# A nanobody against an Acuticoccus putative quinol monooxygenase

The surface this nanobody covers centres on a helical stretch of its target, a putative quinol monooxygenase from Acuticoccus. Acidic side chains sit there between an arginine and a proline. Nearby lie strand residues and a loop leading into another helix.

Target sequence: MPKVAILPIFELRPGCRPDFVARVKRQRDDTLREEPGCLRFDVLEPDIASDRVVLYEVYETQDDLDRHRETAHYASFREDTDPLVQSVDRSVFTVLD

Starting nanobody: EVQLVESGGGLVRAGGSLRLSCAASLRISSDDIRYIGWFRQDPGKEREFVAAINWRSGTTSYPDSVKGRFTISKDNARNAVYLQMNNLKPEDTAVYYCAVMLRSNGGYPTFSYWGQGTQVTVSS

Modelled complex:
Amino acid sequence: MPKVAILPIFELRPGCRPDFVARVKRQRDDTLREEPGCLRFDVLEPDIASDRVVLYEVYETQDDLDRHRETAHYASFREDTDPLVQSVDRSVFTVLD
Amino acid sequence: EVQLVESGGGLVRAGGSLRLSCAASLRISSDDIRYIGWFRQDPGKEREFVAAINWRSGTTSYPDSVKGRFTISKDNARNAVYLQMNNLKPEDTAVYYCAVMLRSNGGYPTFSYWGQGTQVTVSS
């Protein structure tokens, strides 16, 4: 089965970027430590100062991505960060070889 | 289903303090509440996020503009939240609104129930 990727683009509420970045770095560390199916998890900042943060995540299978979203640590991340987020753009991609 | 009433606004000099209160009247289980928060709005502008508290855990969130000066707290027994505002600045002048974020039924939840607002005016 092909690998899957997601590229969440978070538009954060003004002044909330530092707290969001600190928290999502913990989510990255938890995901990489606890989920063998997570192959990559990068936290990206735009080249220009902005209230956006982008994640680049790669999972071995779609089932691994689905399982990621069921974890307790993912739920905790959402609980802590949802009030900081103005909007998010999410799509799922298939990794081409 | 949720009614919110803010109080405690007023006129204060720069450097002063105010404490806002938000009383919630719930016709739903408090277990459905994720966050109660404060927003503020200048005329002609979008509402700006000021603070939120997780209703279950008590975890708080603030933007940089108010961090260290404002403190949100809750009293679950009274279905109330408070915003302690210290070291107030003229740029804190706004109508302050209390708002509730309910648990999501999918997707990203929003603050969906709002009070009528209370005016805060900070004179220089």

Nothing here is measured in a lab: structures and outcomes alike come from computational prediction. Residues are numbered sequentially along each chain, with no antibody numbering scheme.

At the start, the binder's CDR1 and CDR2 loops meet the target helix around Glu79, with CDR1 also reaching Asp82 and Pro83. CDR3 covers Arg78, Asp82 and Pro83 and extends to Phe10, Val88 and Arg90, while the framework meets Arg13, Gly15, Cys16 and Asp19. Each step makes one change to the reference, the best design so far.

## CDR1 and CDR2 along the target helix

The binder is first altered by T59I, and its predicted grip on the target loosens. Thr59 in CDR2 only grazes the target's Asp80, and isoleucine finds no lasting partner. CDR3 shifts too: Tyr108 gains contacts with the target's Asp82 and Val85, and Phe111 with Arg13, but Gly107 loses its backbone hydrogen bond to Arg78. A greasy side chain may suit this acidic edge poorly. Thr59 stays.

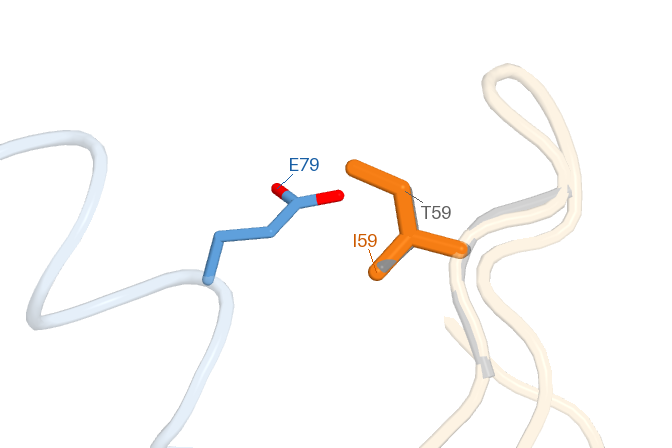
T59I near the target's Glu79, with the old binder laid onto the new pose, the old side chain in gray, the new one in orange and the target in blue. Each close-up shows one of several predicted models, with close polar atoms joined by dashes; the discussion ignores those that don't recur across predictions.

Y35M renders the binder far less potent in the prediction. Tyr35 in CDR1 hydrogen-bonds to the backbone of the target's Glu79 and rests against Glu79 and Pro83. Methionine has neither the ring nor the hydroxyl. The variant cannot be placed on the target with confidence, which suggests that the tyrosine helps seat the whole binder.

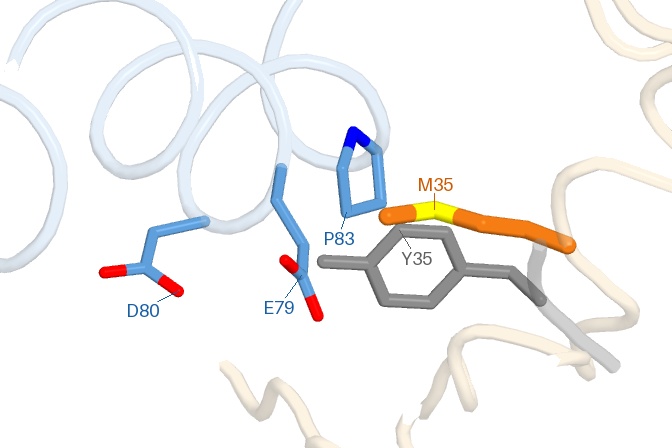
Y35M with the target's Glu79, Asp80 and Pro83.

If the binder takes on D32L, its engagement will likely be enhanced. Neither aspartate nor leucine at this CDR1 position keeps in touch with the target, so the contacts leave the gain unexplained. Leu32 enters the reference.

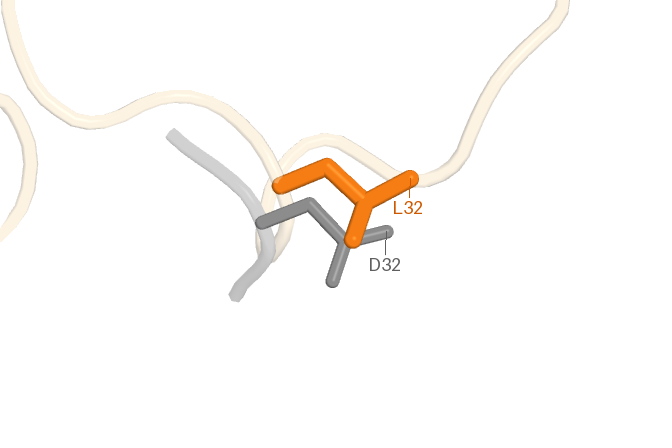
D32L, with no target residue close enough to draw.

What N54G does to predicted binding is improve it. Asn54 in CDR2 hydrogen-bonds to the target's Glu79, which glycine hardly reaches. The binder's Ser57 now takes up a hydrogen bond to Glu79 and settles against it, and Tyr35 makes closer contact there too. Removing a side chain may give its neighbours room for a better fit. Gly54 is carried forward.

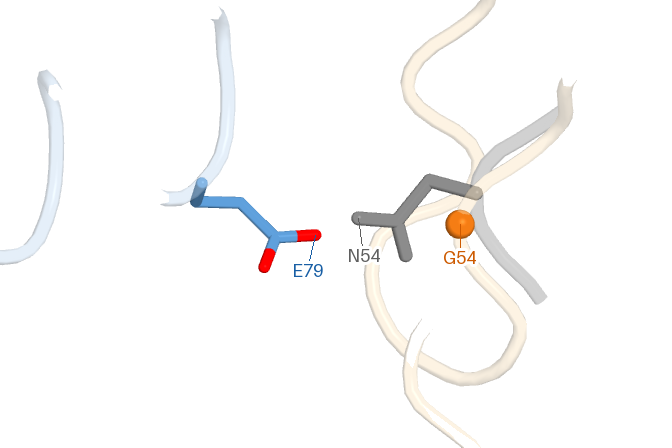
N54G beside the target's Glu79.

Y35W appears strongly detrimental to predicted binding. Tryptophan keeps the tyrosine's hydrogen bond to the target's Glu79 backbone, along with its packing against Glu79 and Pro83. In the framework, Phe49 reaches the target's Leu84, and Asp64 comes near the like-charged Asp19. The larger ring may nudge the binder out of position, though these contacts hardly account for so large a loss. Tyr35 stays.

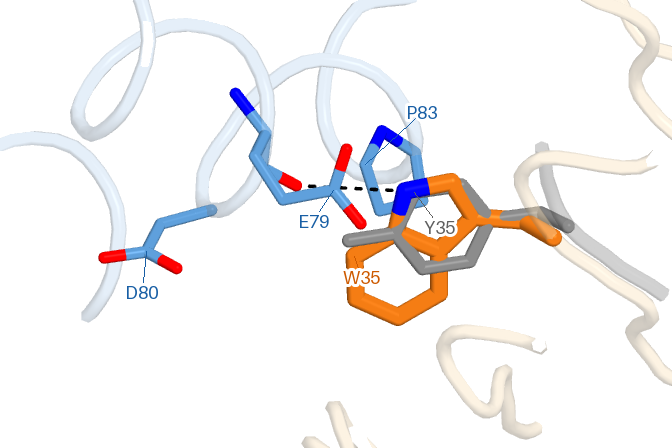
Y35W against the target's Glu79, Asp80 and Pro83.

With S57E, the binder's modelled grip loosens. Ser57 in CDR2 sits against the target's Glu79 and hydrogen-bonds to it, whereas glutamate makes only glancing contact. The likely reason is that one carboxylate cannot ordinarily donate a hydrogen bond to another, and their charges repel. The serine is kept.

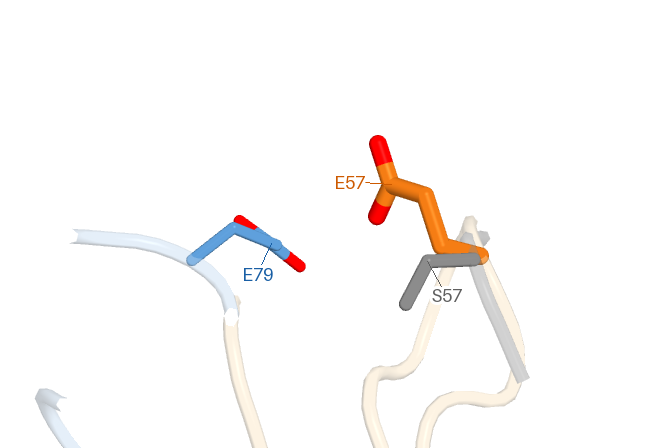
S57E next to the target's Glu79.

## Around Asp82, and the CDR1 loop

M101V renders the binder much less potent, by prediction. Met101 in CDR3 lies against the target's Asp82, and the shorter, branched valine falls out of reach. The binder's Tyr35 loses its hold on Glu79 and meets Asp82, Phe111 leaves Pro83, and Ala52 moves against that proline. Methionine seems to support the arrangement of its neighbours, and it stays.

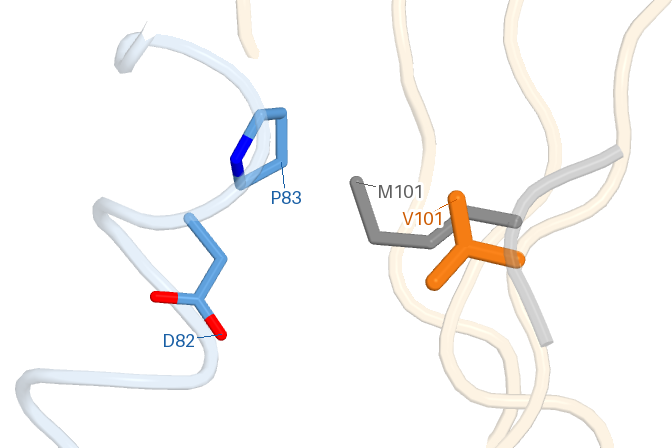
M101V near the target's Asp82 and Pro83.

If the binder takes on L32D, its engagement will likely be preserved. This restores the original aspartate, now with Gly54 present, and again neither residue holds a target contact. The earlier benefit of leucine therefore looks uncertain or dependent on context. The reference retains Leu32.

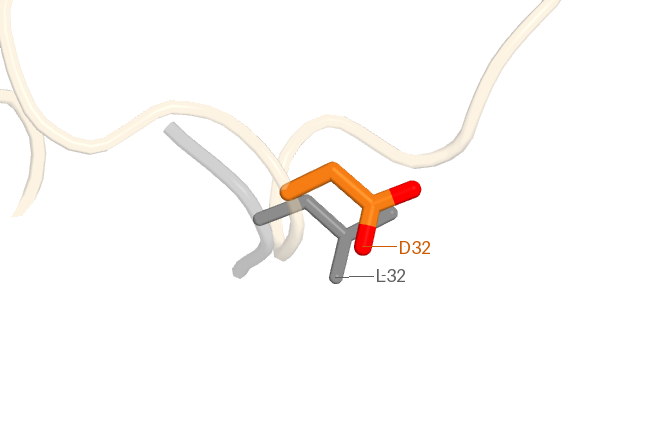
L32D, with no target residue near enough to appear.

What R34Y does to predicted binding is improve it greatly. Arg34 in CDR1 forms salt bridges with the target's Glu79 and Asp82, but also sits near the positive Arg78. Tyrosine lies against both acids and hydrogen-bonds to Asp82 and to the Arg78 backbone. The binder's Met101 and Tyr108 ease away from Asp82.

An acidic patch seems to invite arginine, but exposed salt bridges compete with water, and this patch has a positive charge of its own. A neutral ring with a hydroxyl plausibly supplies packing and hydrogen bonds without the repulsion. Tyr34 joins the reference.

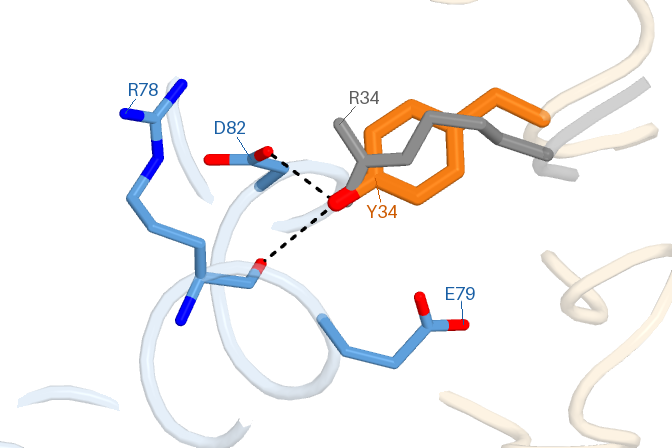
R34Y among the target's Arg78, Glu79 and Asp82.

## Facing Pro83

A52R appears highly detrimental to predicted binding. Ala52 in CDR2 just brushes the target's Pro83. With arginine there, no reliable bound arrangement emerges, so its contacts are unknown. A long, charged side chain probably has too little room where a methyl group fits. Ala52 remains.

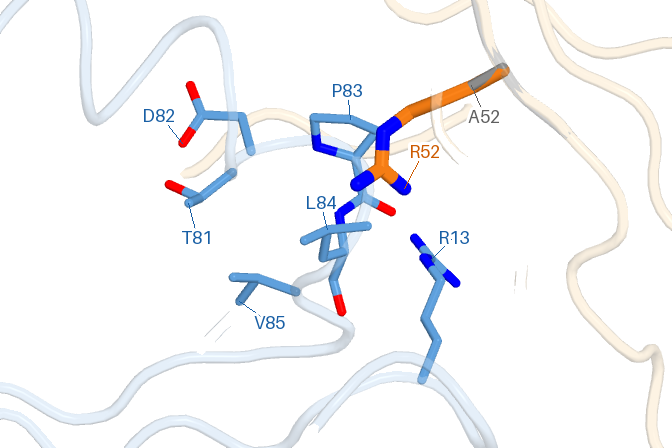
A52R laid onto the earlier design's pose, with the target's Arg13, Thr81, Asp82, Pro83, Leu84 and Val85.

Altered by Y35L, the binder has a far looser predicted grip. Leucine still touches the target's Pro83 but cannot make the tyrosine's hydrogen bond to the Glu79 backbone. The binder's Phe49 and Ala52 close in on Pro83, while Ser57 loses packing with Glu79, Pro109 with Asp82, and Phe111 with Arg13.

Methionine and leucine lack the hydrogen-bonding group, while tryptophan makes the bond and still fares badly. The position seems to need both tyrosine's shape and its hydroxyl, and Tyr35 is retained.

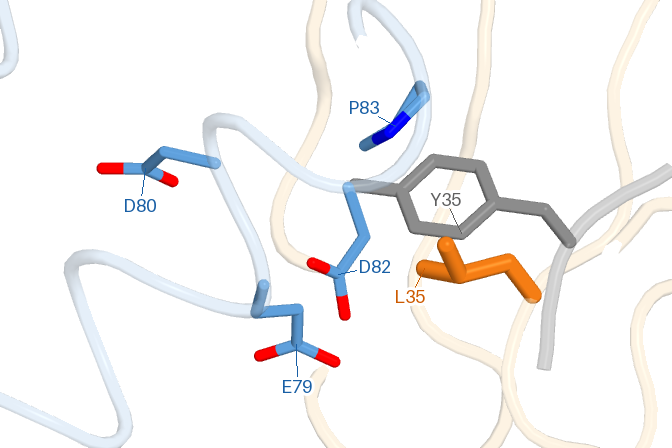
Y35L with the target's Glu79, Asp80, Asp82 and Pro83.

## CDR3 and its neighbours

M101H renders the binder far less potent in the model. In this reference Met101 only skims the target's Asp82 and Pro83, whereas histidine presses against Asp82 and hydrogen-bonds to it. But the binder's Tyr34 loses its hydrogen bonds to Asp82 and the Arg78 backbone, and its packing with Asp82. It leans on Arg78 instead, as Tyr35 meets Asp82 and Phe49 meets Pro83.

The new bond seems to come at the expense of better ones. Both valine and histidine disturb a CDR1 tyrosine, suggesting that flexible Met101 matters as a support. It stays.

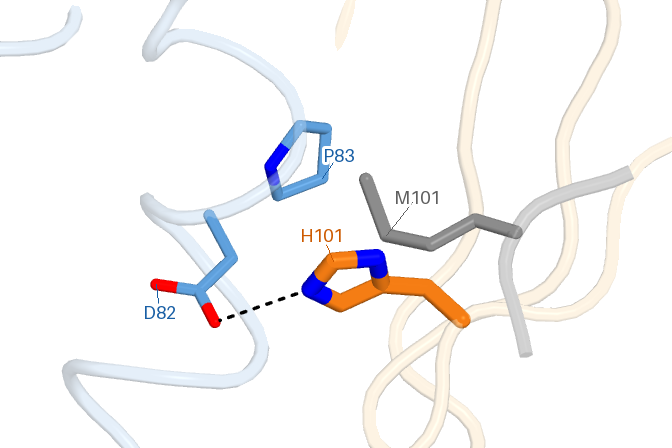
M101H beside the target's Asp82 and Pro83.

If the binder takes on R103Y, its engagement will likely be much the same. Arg103 in CDR3 is at the limit of contact with the target's Glu79, and tyrosine has no stable partner. There appears to be little to lose here, and the reference is unchanged.

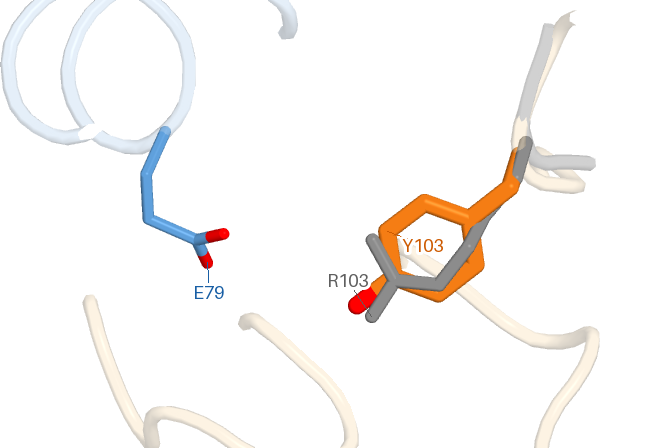
R103Y near the target's Glu79.

What P109R does to predicted binding is reduce it sharply. Pro109 in CDR3 rests against the target's Asp82. Arginine could in principle pair with that acid, yet it forms no lasting target contact. Proline also restricts the backbone, so its loss may cost both a snug contact and the loop's shape. Pro109 is kept.

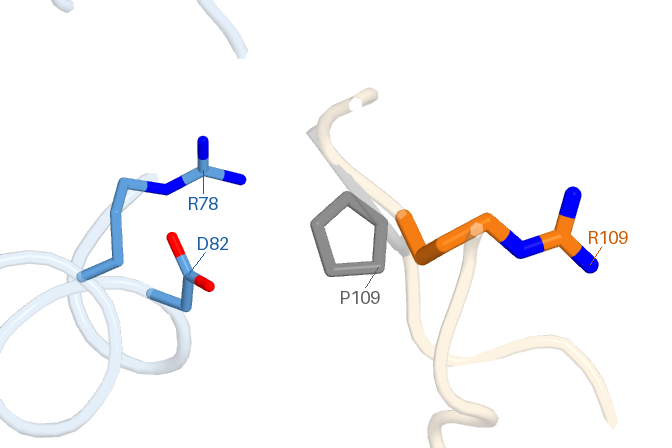
P109R with the target's Arg78 and Asp82.

R103K appears inconsequential for predicted binding. Lysine keeps the positive charge but gives up arginine's faint contact with the target's Glu79, while the binder's Tyr35 gains a hydrogen bond to that residue. Together with the tyrosine result, this suggests a tolerant, peripheral position. Arg103 stays.

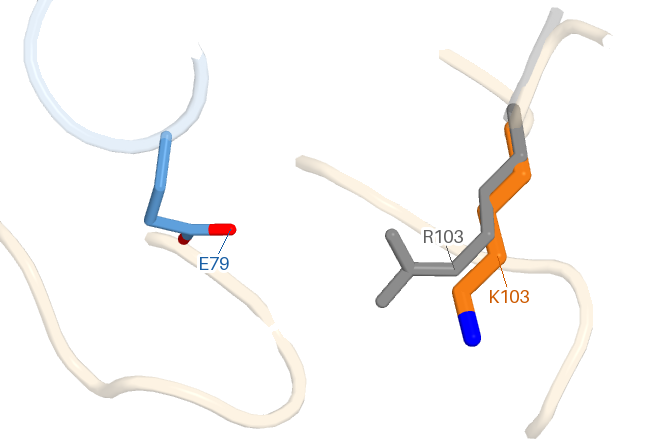
R103K near the target's Glu79.

## Toward Asp80 and Arg90

The binder is altered by S61R, and its predicted grip stays about as it was. Ser61 in CDR2 lightly touches the target's Asp80, Pro83 and Leu84. Arginine lies against all of them, adding a salt bridge to Asp80 and a hydrogen bond to its backbone, and the binder's Ala52 meets Pro83. The cost of immobilising and desolvating a long side chain may cancel these gains. Ser61 remains.

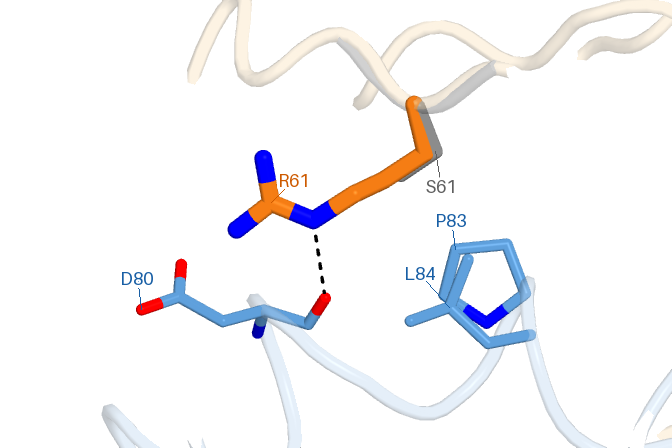
S61R against the target's Asp80, Pro83 and Leu84.

G106S renders the binder neither more nor less potent in the prediction. Gly106 in CDR3 makes a backbone hydrogen bond to the target's Arg90, which disappears with serine and is not replaced. That bond at the edge of the site seems to contribute little. The reference keeps glycine.

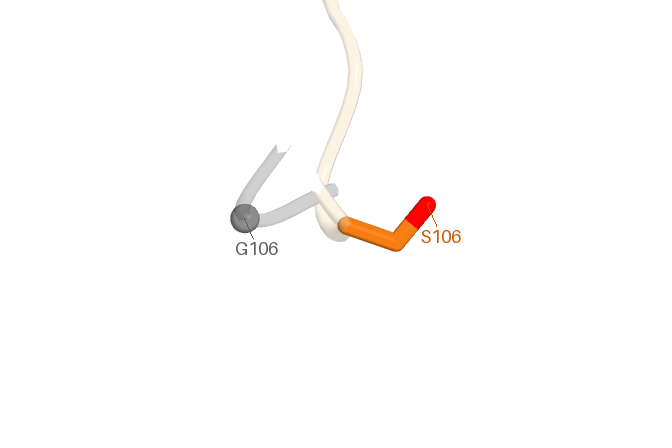
G106S, with no target residue within drawing range.

If the binder takes on S61Y, its engagement will likely be badly impaired. Like arginine, tyrosine goes beyond serine's light touch to cover the target's Asp80, Pro83 and Leu84 and bond to the Asp80 backbone. It offers no salt bridge, however, and the framework's Asp64 loses its backbone-to-backbone hydrogen bond with the target's Gly15. Since long, flexible arginine is tolerated, the rigid ring may be levering the adjacent framework away. The change is dropped.

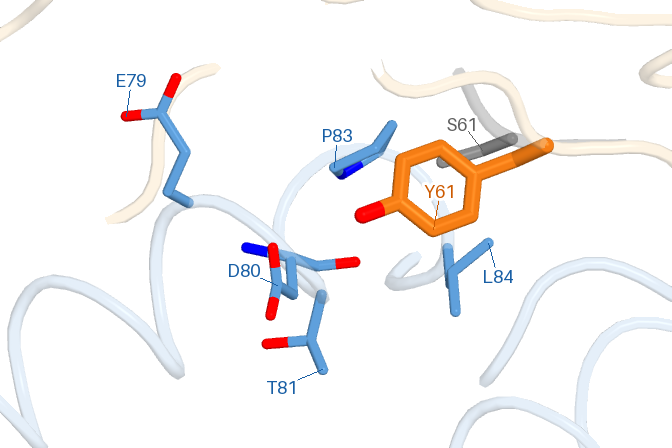
S61Y with the target's Glu79, Asp80, Thr81, Pro83 and Leu84.

## What this target wants

The best design carries D32L + R34Y + N54G. It is predicted to bind far better than the starting nanobody, with a confidently modelled interface.

Final nanobody: EVQLVESGGGLVRAGGSLRLSCAASLRISSDLIYYIGWFRQDPGKEREFVAAIGWRSGTTSYPDSVKGRFTISKDNARNAVYLQMNNLKPEDTAVYYCAVMLRSNGGYPTFSYWGQGTQVTVSS

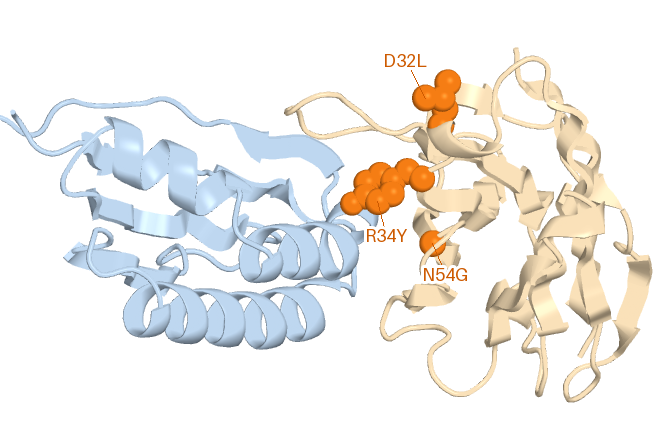
The final complex, with the target in pale blue, the binder in pale orange and the side chains that differ from the start as orange spheres.

The predictions favor tyrosines at binder positions 34 and 35, combining packing with hydrogen bonds along the target's Arg78 to Pro83 stretch. In CDR2 they favor glycine at 54, serine at 57 to bond with the target's Glu79, a small alanine at 52, and threonine over isoleucine at 59. In CDR3 they favor a supporting methionine at 101 and proline at 109 against the target's Asp82. Positions 103 and 106 tolerate the changes tried, position 61 accepts serine or arginine, and the case for Leu32 is weak.

Other contacts complete the modelled interface, though no step tests them directly. The binder's Gly107 bonds to the target's Arg78, and Tyr108 spans Phe10, Arg78, Val88 and Arg90. Binder residues Phe39, Phe49 and Phe111 gather around the target's Arg13, Pro63 and Asp64 meet Gly15, and Lys67 pairs with Asp19.

The predictions argue against an acid at 57, a bulky residue at 52, a rigid ring at 61, and new contacts that displace the CDR1 tyrosines. Despite the target's acidic helix, they favor well-fitted neutral side chains at the centre of the site over added positive charge.